# Fitting a nanobody to an ACT domain-containing protein

A surface that mixes charged and nonpolar groups poses a chemical problem: a binder must cover the greasy parts while compensating the polar ones for the water they lose. The site studied here, on an ACT domain-containing protein from Methanonatronarchaeia, set a cluster of carboxylates beside strands bearing both basic and hydrophobic side chains.

Target sequence: MKLVKQVSVFLKNQPGELARLFKEIDDGGIDVSAFEIAEAGDFGVIRLITPEPERLKQKLGASDYTVSEVRVISINSGDVSRASAILGRSDINIEYAYSACHIDGENRVIMKVDDPEAGLNAIKK

Starting nanobody: EVQLVESGGGLVQTGDSLRLSCAASGSNLGNYRVAWFRQAPGKQRELVARVRSGGLTYYADFAKVRFTISRDTAKQTVYLQMSSLRPEDTAVYYCAVAGIDGYYWGQGTQVTVSS

Structures and outcomes alike were computed rather than measured, with each effect judged by comparing predicted interfaces. Every trial modified the best design so far, called the parent sequence. Numbering runs sequentially along each chain and follows no antibody convention.

## Trial 1: Arg33→Asn/Gly102→Glu

Arg33→Asn/Gly102→Glu was expected to enhance affinity. In CDR1, Arg33 had hydrogen-bonded to the backbone of target Val32, whereas asparagine bonded to target Asp31. In CDR3, Gly102 had only grazed target Pro51, and glutamate formed a salt bridge with target Lys2. Either substitution could have supplied the benefit, and both were carried forward.

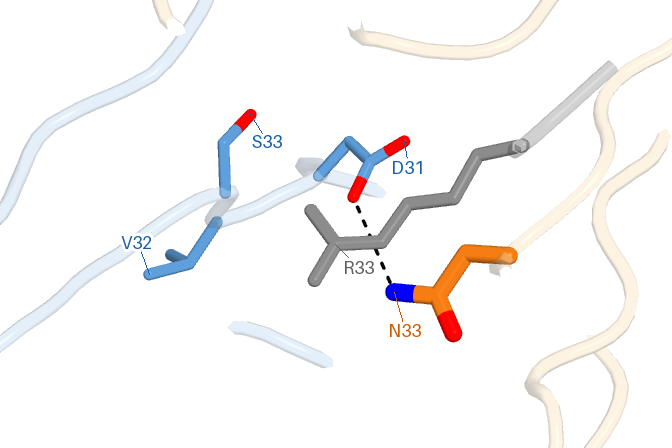
Arg33→Asn beside target Asp31, Val32 and Ser33, with the old side chain gray, the new one orange and target residues blue. Only one of the repeated predictions is pictured each time, with dashes for its possible hydrogen bonds; the discussion ignores those that don't recur across predictions.

## Trial 2: Tyr58→Arg/Asp101→Tyr

The Tyr58→Arg/Asp101→Tyr variant was predicted to bind far worse. In CDR2, Tyr58 had lain against target Asp27, Gly28 and Gly29; arginine instead engaged target Asp26 and Asp27, forming a salt bridge with the latter. Tyr101 in CDR3 still touched target Lys2 but could not pair with its charge. Losing either the ring or the original ion pair may have been costly.

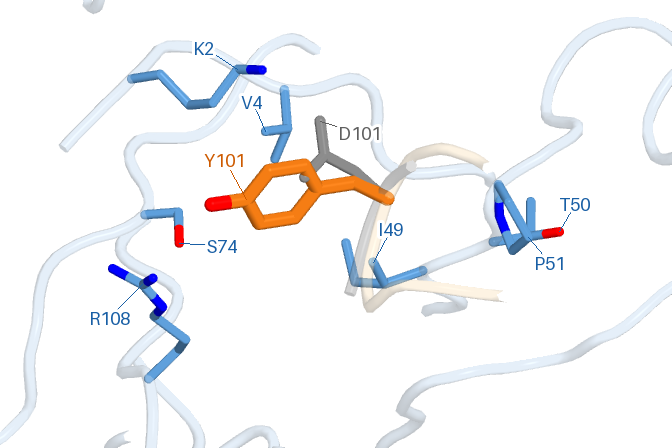
Asp101→Tyr near target Lys2, Val4 and Ser74.

## Trial 3: Tyr58→Asn

Tyr58→Asn was computed to be unfavorable. A hydrogen bond to the backbone of target Asp26 replaced the ring's contact with target Asp27 through Gly29. Glycines leave the main chain exposed to a flat aromatic face, and a small amide probably covered it poorly.

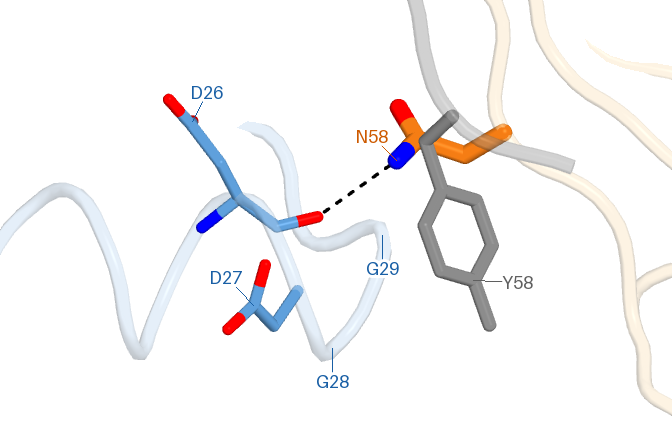
Tyr58→Asn beside target Asp26 through Gly29.

## Trial 4: Tyr32→Leu

Tyr32→Leu left predicted affinity essentially unchanged and was not kept. Both side chains rested against target Ile103, suggesting that this CDR1 contact needed nonpolar surface more than a ring. Binder Asn33 lost its hydrogen bond to target Asp31 without evident net cost.

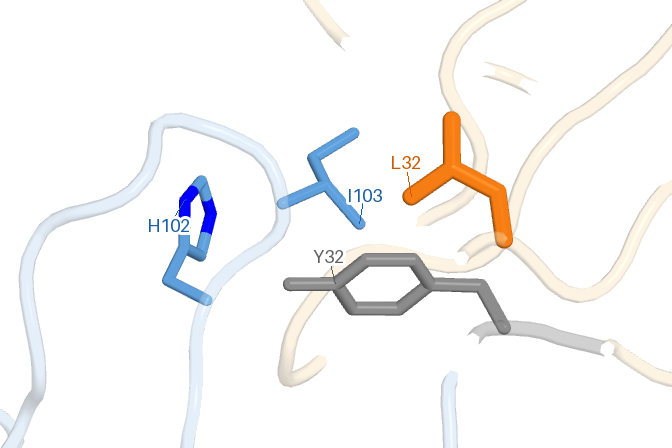
Tyr32→Leu next to target His102 and Ile103.

## Trial 5: Arg50→Ala/Tyr103→Trp

Together, Arg50→Ala/Tyr103→Trp were expected to reduce affinity. Alanine in CDR2 gave up arginine's contacts with target Gly29 and Asp31. Tryptophan in CDR3 stayed against target Pro51 and Glu52 but lacked tyrosine's hydrogen bond to that glutamate. The two effects could not be separated.

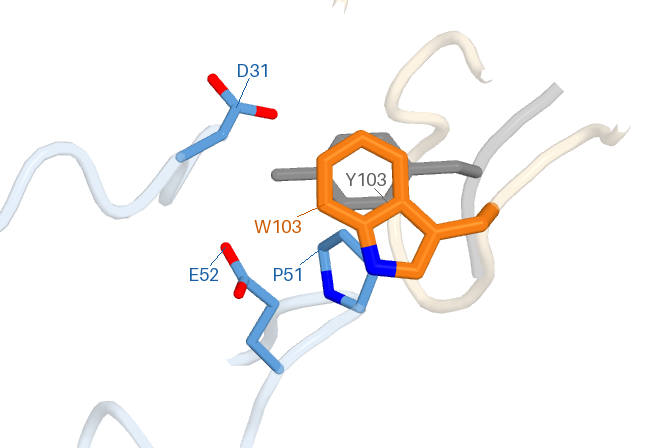
Tyr103→Trp with target Asp31, Pro51 and Glu52.

## Trial 6: Tyr58→Ile

With Tyr58→Ile, the nanobody was predicted to bind worse. Isoleucine merely brushed target Asp26, leaving the glycine-rich stretch that tyrosine had covered. Taken with the asparagine result, this suggested that the ring's shape and reach mattered beyond hydrophobicity alone.

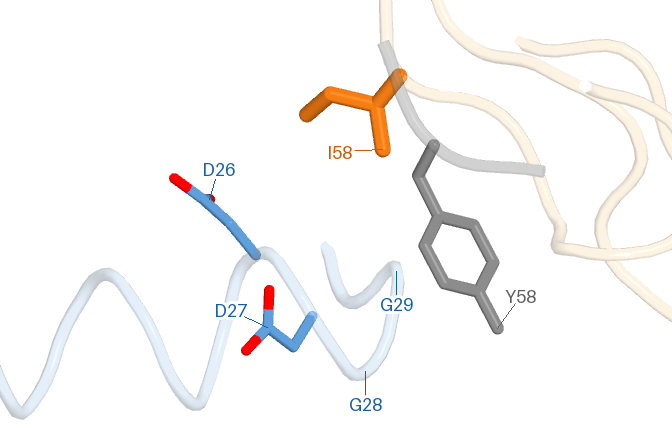
Tyr58→Ile alongside target Asp26 through Gly29.

## Trial 7: Tyr104→Trp

Tyr104→Trp was computed to be unfavorable. This CDR3 tyrosine had leaned on target His102 and Ile103, whereas the larger indole met target Asp104. Binder Val2 and Val97 also parted from target Ile103. The extra bulk may have disturbed the fit around this loop, although binder Asp101 gained polar contacts with target Ser74 and Arg108.

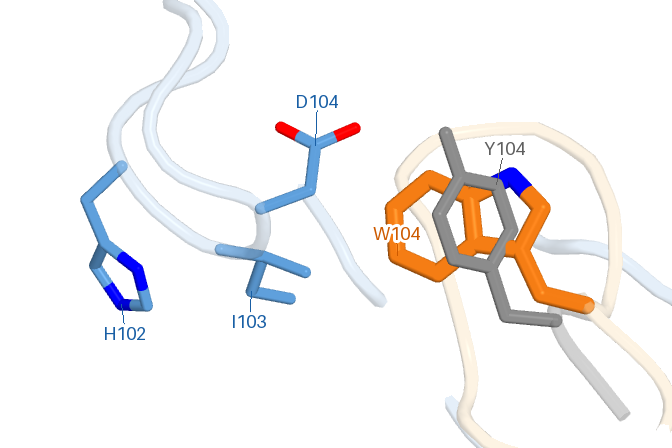
Tyr104→Trp near target His102, Ile103 and Asp104.

## Trial 8: Arg50→Asn

The Arg50→Asn variant was predicted to bind better and became the parent sequence. Arginine had lain against target Gly29 and Asp31, by then without the salt bridge it made in the starting design. Asparagine hydrogen-bonded to the backbone of that glycine, and a short side chain with a defined partner plausibly suited the space better.

Binder Val2 and Val97 lost contact with target Ile103, and binder Ile100 lost its backbone hydrogen bond to target Ser33. The same losses had accompanied trials 5 and 7, so they alone did not decide an outcome.

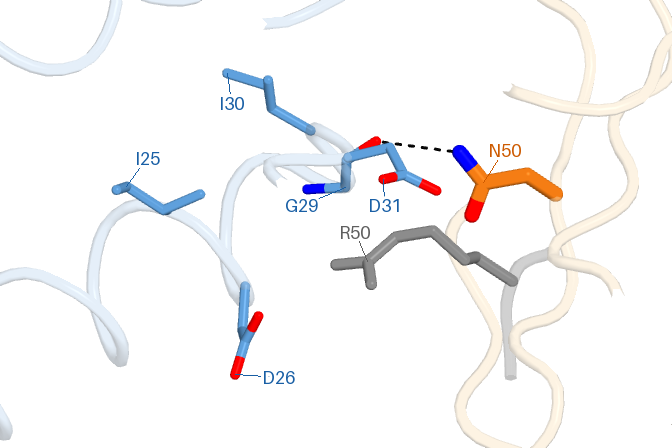
Arg50→Asn beside target Gly29, Ile30 and Asp31.

## Trial 9: Arg52→Lys

Arg52→Lys was computed to be roughly neutral, so arginine stayed. Lysine preserved this CDR2 position's salt bridge to target Asp26 and its hydrogen bond to the backbone of target Ile30. An additional salt bridge to target Asp31 brought no clear advantage, and either cation appeared adequate.

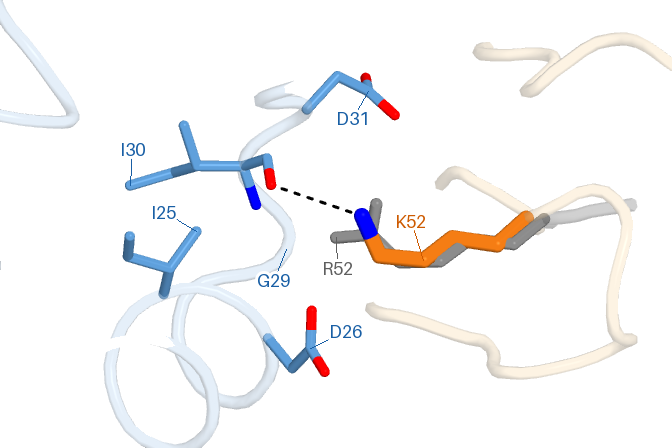
Arg52→Lys among target Asp26, Ile30 and Asp31.

## Trial 10: Tyr104→His

Tyr104→His was expected to make little difference to affinity and was not adopted. In the current parent sequence, Tyr104 only skimmed target Glu106 and Arg108, and histidine similarly skimmed the glutamate. There was apparently little interaction to lose.

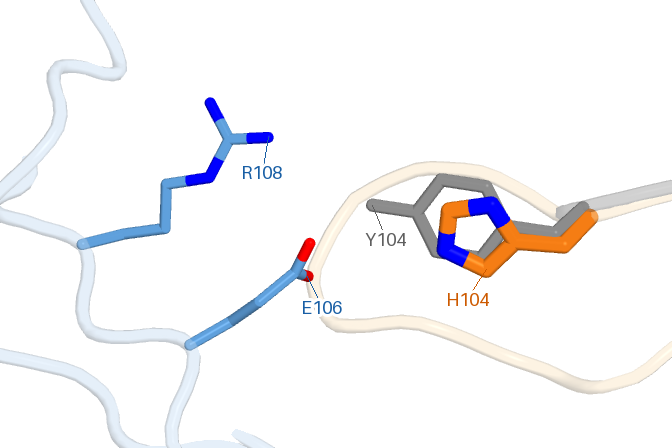
Tyr104→His near target Glu106 and Arg108.

## Trial 11: Ile100→Leu/Asp101→Met

Weaker binding was predicted for Ile100→Leu/Asp101→Met. Leucine kept most of isoleucine's contacts, reached target Ile49 and restored the backbone hydrogen bond to target Ser33. Methionine lay against target Lys2, Val4 and Ser74 but forfeited aspartate's salt bridges to target Lys2 and Arg108. The missing charge was a likely cause, though it was not tested alone.

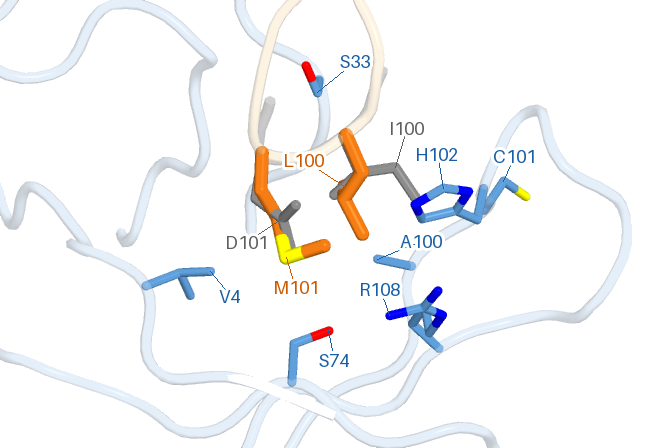
Ile100→Leu/Asp101→Met with target Val4, Ser33, Ser74 and Arg108.

## Trial 12: Gly99→Pro/Glu102→Ser

Gly99→Pro/Glu102→Ser was expected to reduce affinity. Where glycine had made only glancing contacts, proline met target His102 and formed a main-chain hydrogen bond with target Ile103. Serine replaced the salt bridge to target Lys2 with a hydrogen bond. Weaker electrostatic attraction, a constrained CDR3 backbone or both could have been responsible.

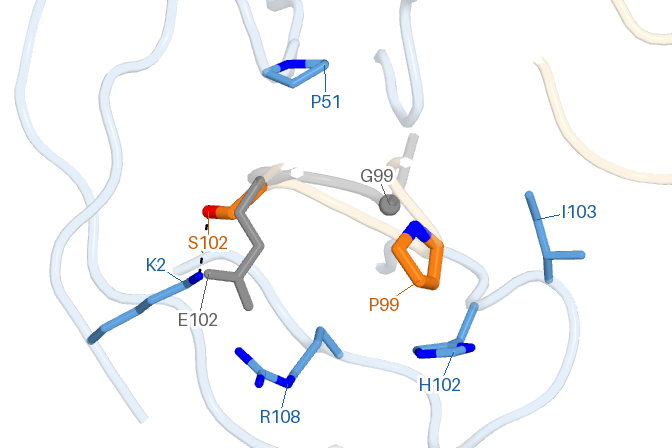
Gly99→Pro/Glu102→Ser near target Lys2, His102 and Ile103.

## Trial 13: Ala98→Val/Ile100→Leu

Ala98→Val/Ile100→Leu was computed to be favorable, and both substitutions entered the parent sequence. Valine kept alanine's contact with target Asp31 and added target Pro51, though a backbone hydrogen bond to target His102 disappeared. Leucine again reached target Ile49 and bonded through its backbone to target Ser33.

Binder Val2, Val97 and Gly99 also engaged target Ile103, suggesting that modest changes in nonpolar shape had seated CDR3 more snugly. Leucine had now appeared in both a gain and a loss, so its own contribution remained unresolved.

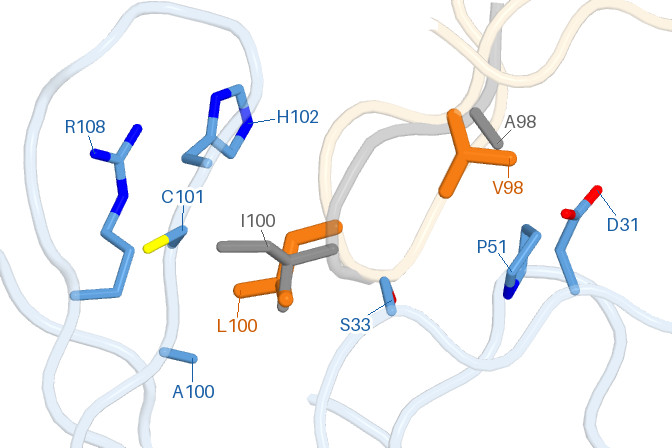
Ala98→Val/Ile100→Leu among target Asp31, Ser33, Pro51 and His102.

## Trial 14: Arg52→Ser

Arg52→Ser was expected to reduce affinity sharply. Serine made no lasting contact, abandoning both the salt bridge to target Asp26 and the hydrogen bond to the backbone of target Ile30. Since lysine had been tolerated, the position seemed to need length and positive charge.

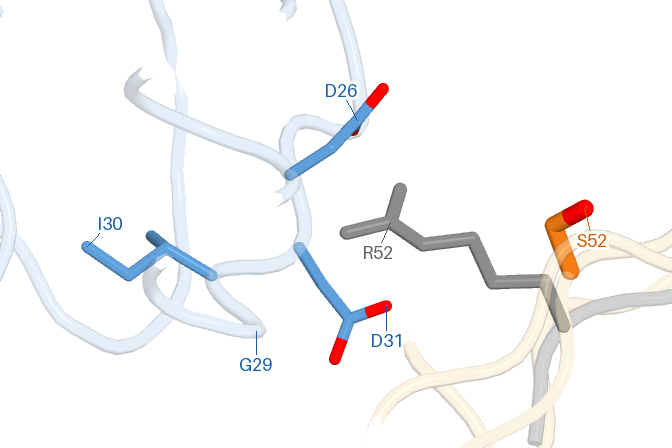
Arg52→Ser beside target Asp26, Ile30 and Asp31.

## Trial 15: Arg52→Tyr/Tyr58→Asn

The Arg52→Tyr/Tyr58→Asn variant was predicted to bind much worse. The ion pair with target Asp26 and the aromatic cover over target Asp27 through Gly29 both gave way to marginal contacts. Binder Asn33 and Asn50 also lost their previous hydrogen bonds, and new bonds to target Asp31 apparently did not compensate.

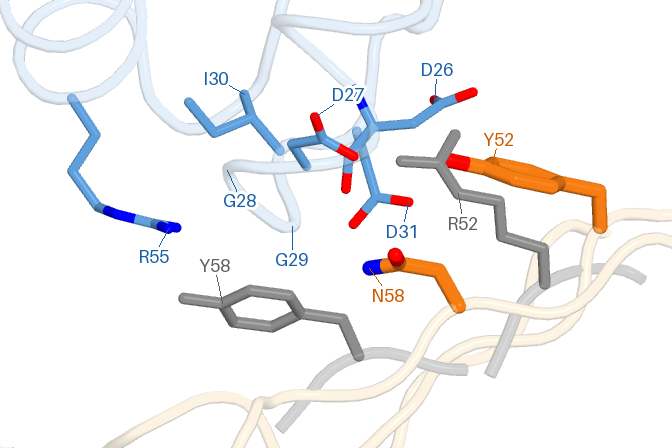
Arg52→Tyr/Tyr58→Asn with target Asp26 through Asp31 and Arg55.

## Trial 16: Asn33→Ser/Arg52→Glu

Asn33→Ser/Arg52→Glu was computed to be strongly unfavorable. In the parent sequence, these positions had engaged target Asp31, Asp26 and Ile30. The variant could not be placed reliably on the target, so its contacts were unknown. Repulsion between glutamate and the acidic patch was plausible, but remained conjecture.

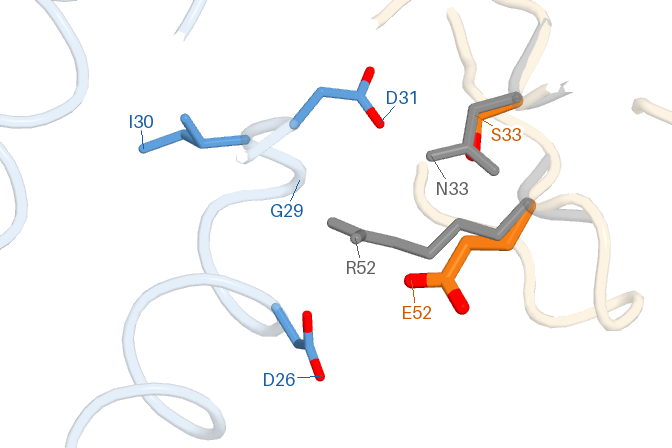
Asn33→Ser/Arg52→Glu laid onto the pose of the parent sequence, near target Asp26, Ile30 and Asp31.

## The resulting nanobody

The best design came from trial 13 and carried Arg33→Asn/Arg50→Asn/Ala98→Val/Ile100→Leu/Gly102→Glu. It was predicted to bind far better than the starting nanobody, with a confidently modelled interface.

Final sequence: EVQLVESGGGLVQTGDSLRLSCAASGSNLGNYNVAWFRQAPGKQRELVANVRSGGLTYYADFAKVRFTISRDTAKQTVYLQMSSLRPEDTAVYYCAVVGLDEYYWGQGTQVTVSS

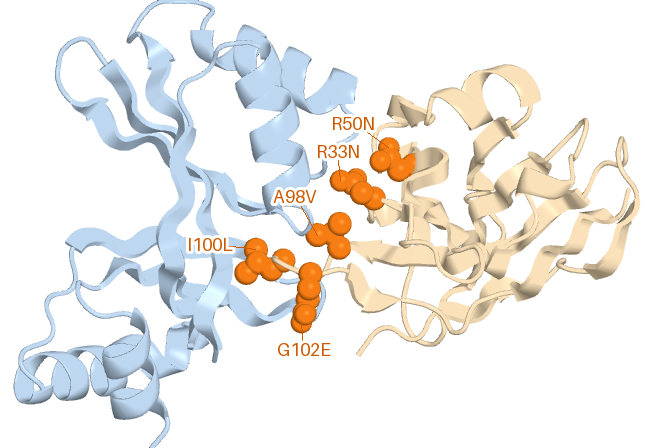
The whole final complex, with the target pale blue, the binder pale orange and side chains that differ from the start as orange spheres.

## What this target wants from a binder

At the acidic patch, the predictions favored a long cation at binder position 52, paired with target Asp26, and tyrosine at 58, covering the target's neighboring glycines. More positive charge was not automatically better: asparagine was preferred to arginine at binder position 50 and, as part of a pair, at 33.

In CDR3, the favored arrangement placed valine at 98 and leucine at 100 for packing, with carboxylates at 101 and 102 facing target Lys2, although this evidence came from paired substitutions. Binder Tyr103 covered target Pro51 and Glu52. Binder position 32 accepted tyrosine or leucine, and 104 accepted tyrosine or histidine.

The predictions argued against neutral or acidic residues at binder position 52, giving up the ring at 58, tryptophan at 104, and combinations that removed either CDR3 carboxylate.